Minibinder variants against the anaerobic regulatory protein

The target was the bacterial anaerobic regulatory protein.

Target sequence: MRKVIMNIPLFKHLTNQEIDELLLITHERRYKKRMVIFMEGEQREAVYFIKYGSVKAYKIDEEGNKQVISLLKEGDMFPHVGFFDQSPYPATAEVVSDTELLVIRIKDFEQLLLKRPQMSIKVMTVMGQKIIDLQNRIQDFISKDVQQRFIQVIIKMASEHGKKHEKGIYLEVPLTNQDFANMVGTTRETVNRMLTQLRKRKVIHLERDGILIYNINDLS

Starting binder sequence: SRRDEAFDQRTLAFFERAARYPDDFDPEEVEALFEYFAPRLRRLYGGDPALYADRLRRAEDLYRRFLR

Every structure described here, and every gain, loss or tie, was computed rather than measured.

Step 1 made D24R/R40H in the starting binder. D24, in the loop between the first two helices, formed a salt bridge with target R188. R40, on helix 2, lay against target M39 and paired with target E42. Honestly, the mutant looked like an improvement in the prediction, and it became the reference.

The binder shifted, leaving R24 at the edge of target E63 and G64, while H40 hydrogen-bonded to target E42. Binder F7 settled against target M39 and E42, and binder R10 traded target I60 for the backbone of target E40. A positive charge may have suited the acidic loop around E63, but neither mutation was tested alone.

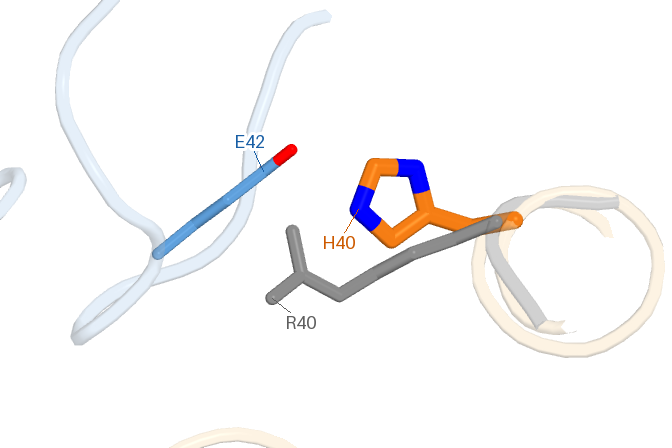
R40H beside target E42, with the old binder laid onto the new pose, the old side chain gray, the new one orange and the target blue. In every panel, a dashed line is a polar contact in that particular model; the description keeps to bonds found in a majority of the models.

Step 2 tried A32E/L33K on helix 2. A32 grazed target R34, V36 and E94, and L33 rested on target M39. After these mutations, the binder showed a large loss in predicted affinity relative to the reference. It could not be placed reliably. Lysine probably made a poor partner for the nonpolar methionine, and the glutamate may have been repelled by target E94.

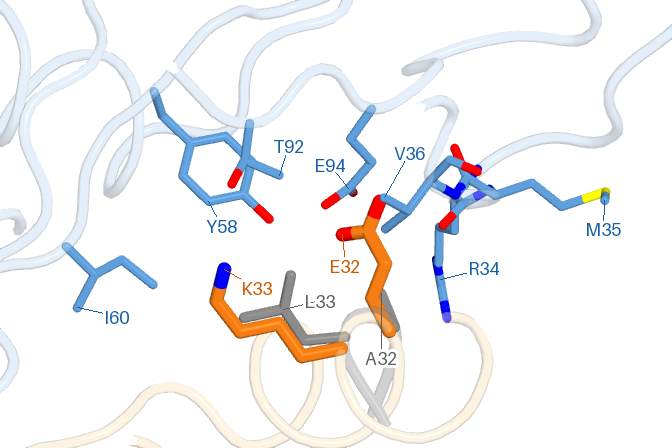
A32E/L33K laid onto the earlier pose, near target R34, V36, Y58, I60 and E94.

Step 3 tested R3V/Y36G. R3, on helix 1, touched target Q86. Y36, on helix 2, lay across target V36, I37, F38 and M39 and hydrogen-bonded to target E42. The modelled interaction lost much of its strength against the reference, and its geometry became uncertain. Losing the ring that covered this nonpolar stretch was a plausible cause, although R3V may have contributed.

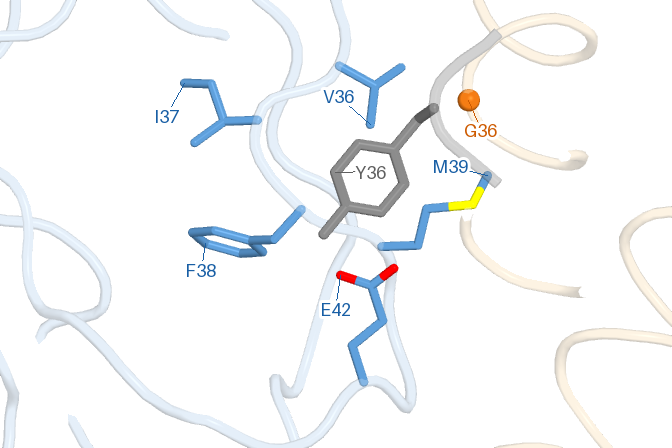
Y36G with target V36 through M39 and E42.

Step 4 introduced Y36Q/H40D. Both old residues hydrogen-bonded to target E42, and Y36 also covered target V36 through M39. On the prediction, I'd call this pair a heavy loser for binding. No dependable pose emerged. Glutamine can hydrogen-bond but lacks a broad ring, and aspartate would put a negative charge beside E42, so either could have hurt.

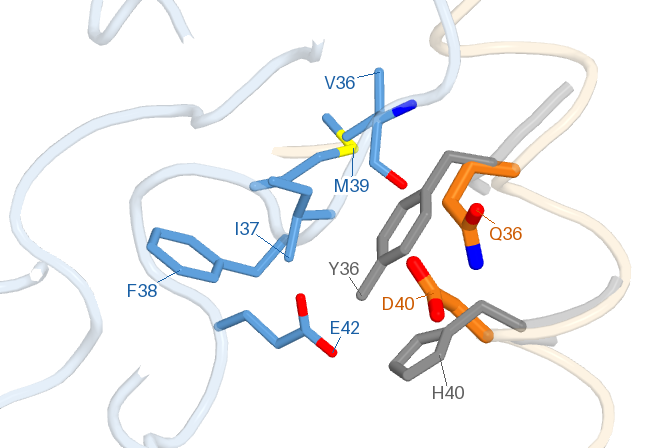
Y36Q/H40D laid onto the earlier pose, beside target V36 through M39 and E42.

Step 5 made P39R, replacing a helix 2 proline that had no consistent contact with the target. As a result, predicted affinity increased, and the variant became the reference.

R39 hydrogen-bonded to the backbone of target V36. Elsewhere, binder R3 reached target Q43, binder H40 lost its hydrogen bond to target E42, and binder E29 lost both a salt bridge to target K56 and an unfavorable approach to target E94. The gain may have come from the new backbone bond, from relieving the helix of a proline, or from both.

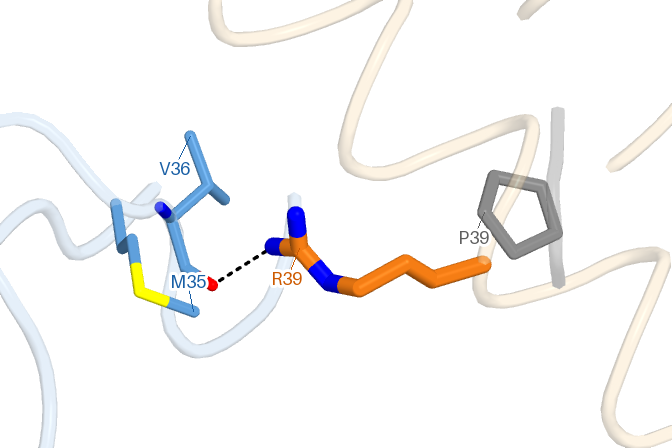
P39R with target M35 and V36.

Step 6 tried R3M/R10F on helix 1. R3 touched target Q43 and hydrogen-bonded to target Q86, while R10 only brushed target G41. Computed binding worsened sharply, and the binder had no trustworthy placement. Both mutations removed positive charge facing an acidic region, which may have mattered, but the sparse contacts did not explain so large a loss.

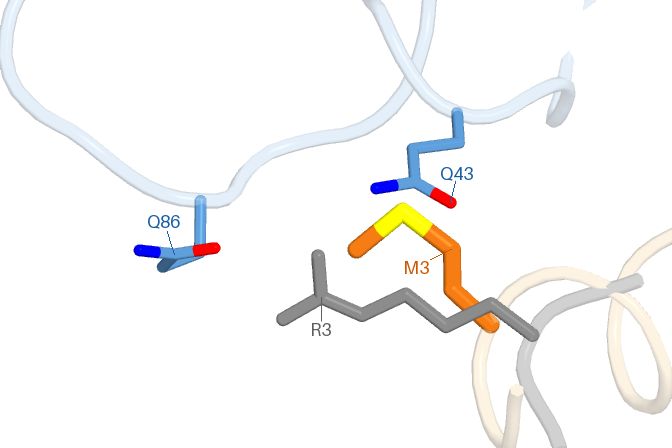
R3M with target Q43 and Q86.

Step 7 tested R3Y/R17L. R3 contacted target Q43 and Q86, and R17, further along helix 1, leaned on target E62. Frankly, the mutant looked like a long step backward in the prediction. Its pose was too uncertain to read contacts from. Leucine would offer no charge to complement E62, though its effect could not be separated from that of R3Y.

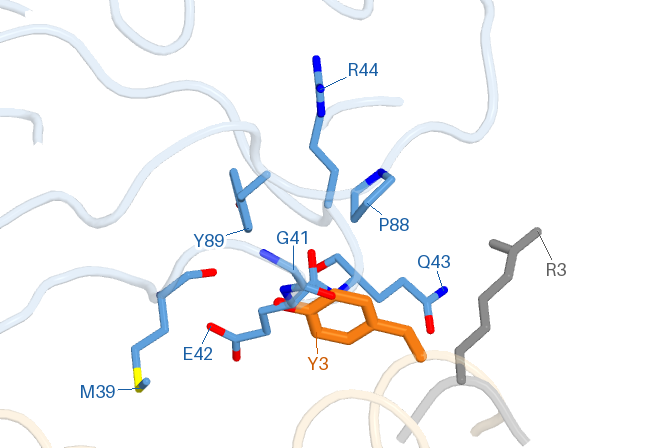
R3Y laid onto the earlier pose, near target E42, Q43, R44, P88 and Y89.

Step 8 introduced R10K/Y36E. R10 skimmed target G41, and Y36 spanned target V36 through M39 while bonding to target E42. After the change, predicted affinity fell far below that of the reference, with no reliable model of the complex. R10K preserved the charge, so the likelier cause was Y36E, which would set an acid against nonpolar residues and next to E42.

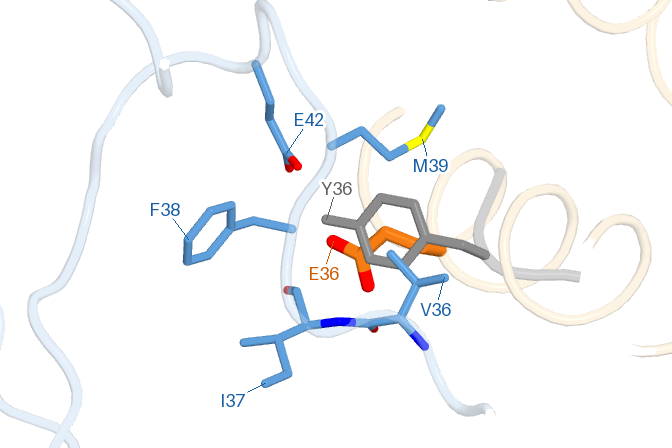
Y36E with target V36 through M39 and E42.

Step 9 made R3F/Y36G, replacing the arginine beside target Q43 and Q86 and the tyrosine over target V36 through M39 and E42. The variant's modelled interaction was far weaker than that of the reference.

F3 rested on target P88, and binder F7 and H40 gained contacts with target E40 and E42, respectively. G36, however, scarcely reached target M39. The added contacts apparently could not make up for the tyrosine's lost packing and hydrogen bond.

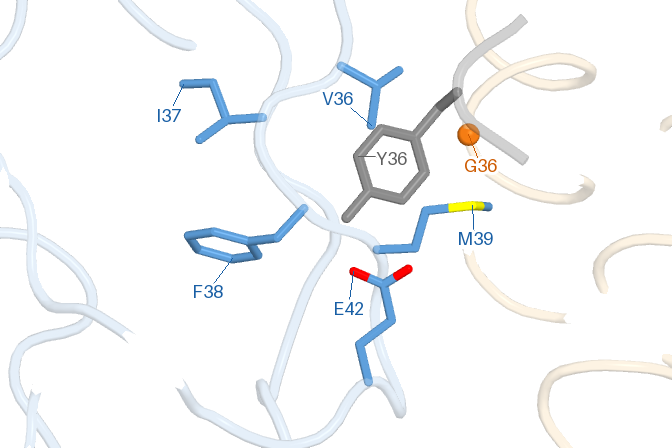
Y36G facing target V36, I37, F38, M39 and E42.

Step 10 tried R17V/R39L. R17 lay against target E62, and R39 bonded to the backbone of target V36. I'd call this variant a predicted loser by a wide margin. Its position on the target was unresolved. A leucine side chain cannot donate that hydrogen bond, and valine is uncharged and poorly suited to helices, so both were plausible contributors.

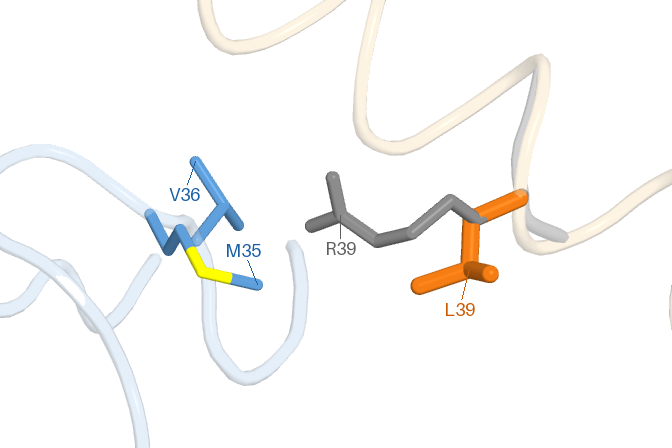
R39L laid onto the earlier pose, beside target M35 and V36.

Step 11 tested E29Y, early in helix 2. E29 formed a salt bridge with target K66 but also sat near the like charge of target D179. With this mutation, predicted affinity roughly held, and the reference stayed unchanged. Y29 lay against target Y58 and K66, and binder F25 gained contact with target E63. The new packing and reduced repulsion may have been offset by the lost salt bridge and the bulk of the ring.

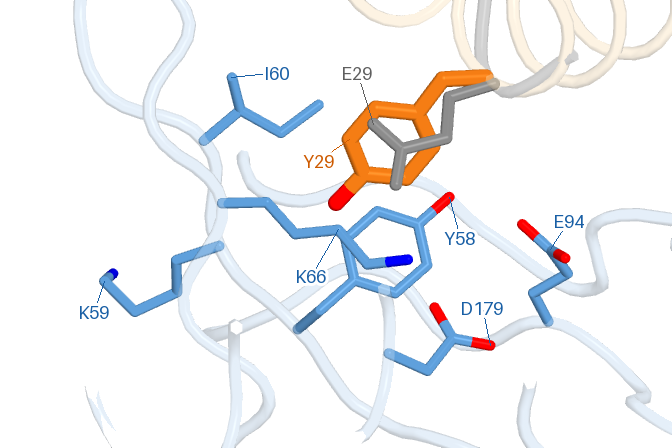
E29Y among target Y58, I60, K66, E94 and D179.

Step 12 made E29T, replacing the same glutamate near target K66 and D179. Computed binding improved greatly, and this variant became the reference.

T29 nestled against target Y58 and hydrogen-bonded to K66, and binder F25 again met target E63. Tyrosine had also removed the charge and gained similar packing, so those changes alone seemed insufficient. Threonine's advantage probably lay in being compact while keeping a polar link to the lysine.

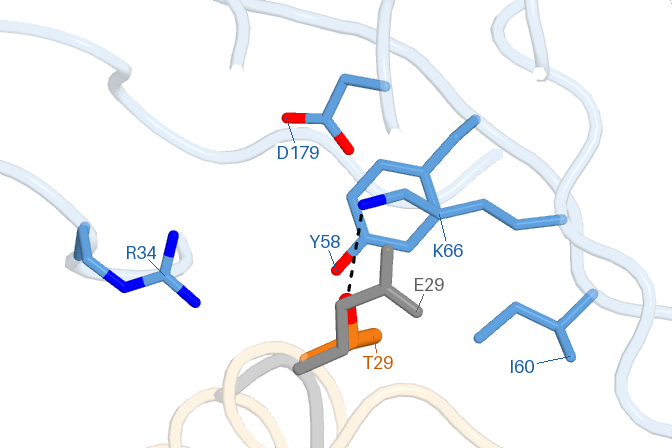
E29T among target R34, Y58, I60, K66 and D179.

Step 13 tried R3A, at an arginine that now touched only target Q43. Honestly, the mutant looked like a wash in the prediction, and the reference was kept. A3 hardly reached Q43, suggesting that the contact was worth little. The earlier losses involving position 3 may therefore have come mostly from the accompanying mutations, though larger replacements were never tested alone.

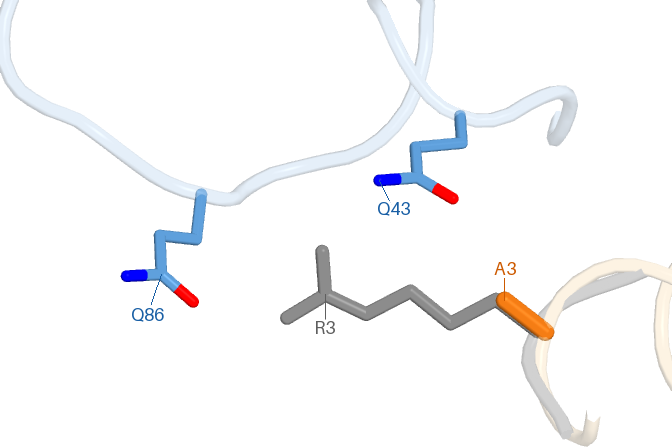
R3A with target Q43 and Q86.

Step 14 introduced R3A/H40R. R3 rested on target Q43, and H40 by now only grazed target E42. After these mutations, the binder showed a gain in predicted affinity, and both were carried into the reference.

A3 again made only faint contact, while R40 lay against E42 and formed a salt bridge with it. Since R3A alone had been neutral, the gain pointed to H40R, probably through arginine's longer reach and dependable charge. This restored the starting residue and hinted that step 1 had owed its gain to D24R.

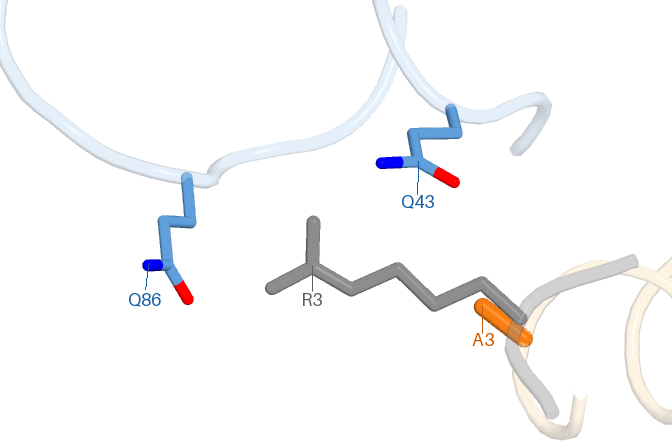
The R3A mutation of R3A/H40R, beside target Q43 and Q86.

Step 15 tested R24N/A32Y. R24 formed a salt bridge with target E63, and A32 lightly touched target R34, V36 and E94. The modelled interaction lost a great deal of strength against the reference. N24 only brushed target E63 and G64, and Y32 leaned on R34. The missing salt bridge, crowding by the new ring, or both could have been responsible.

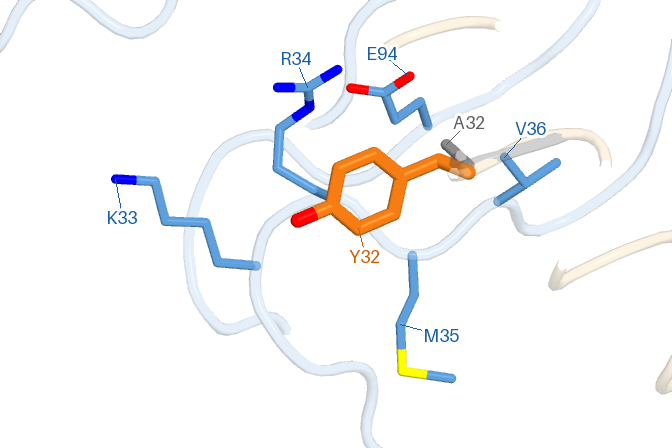
A32Y with target K33 through V36 and E94.

The best design was the one from step 14. It carried R3A/D24R/E29T/P39R relative to the start, was predicted to bind far better, and had a confidently modelled interface.

Final binder sequence: SRADEAFDQRTLAFFERAARYPDRFDPETVEALFEYFARRLRRLYGGDPALYADRLRRAEDLYRRFLR

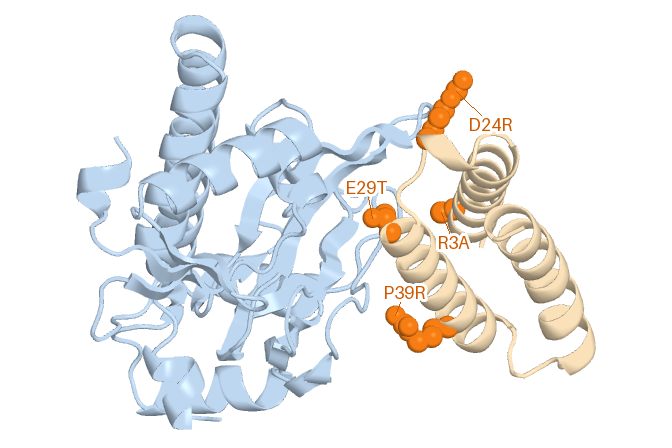
The final complex, with the target pale blue, the binder pale orange and the side chains of R3A/D24R/E29T/P39R as orange spheres.

Overall, the predictions favored a nonpolar center around target M39, supplied by binder F7, T11, L33 and Y36, with binder F14 resting on target I60. Tyrosine suited position 36, where it both covered target V36 through M39 and bonded to target E42. Every variant lacking it fared far worse, although each carried a second mutation.

Around that center, the predictions favored arginines on the binder: R40 and R43 for target E42, R17 and R24 for target E62 and E63, and R39 for the backbone of target V36. Binder E28 paired with target R34. Position 29 did best with a small, uncharged hydrogen-bonding side chain beside target Y58 and K66, and alanine sufficed at position 3.

Judging from the paired mutations, the changes to avoid were charge at binder position 33 or 36, an acid facing target E42, large side chains at binder position 32, and nonpolar replacements for binder R10, R17 or R39.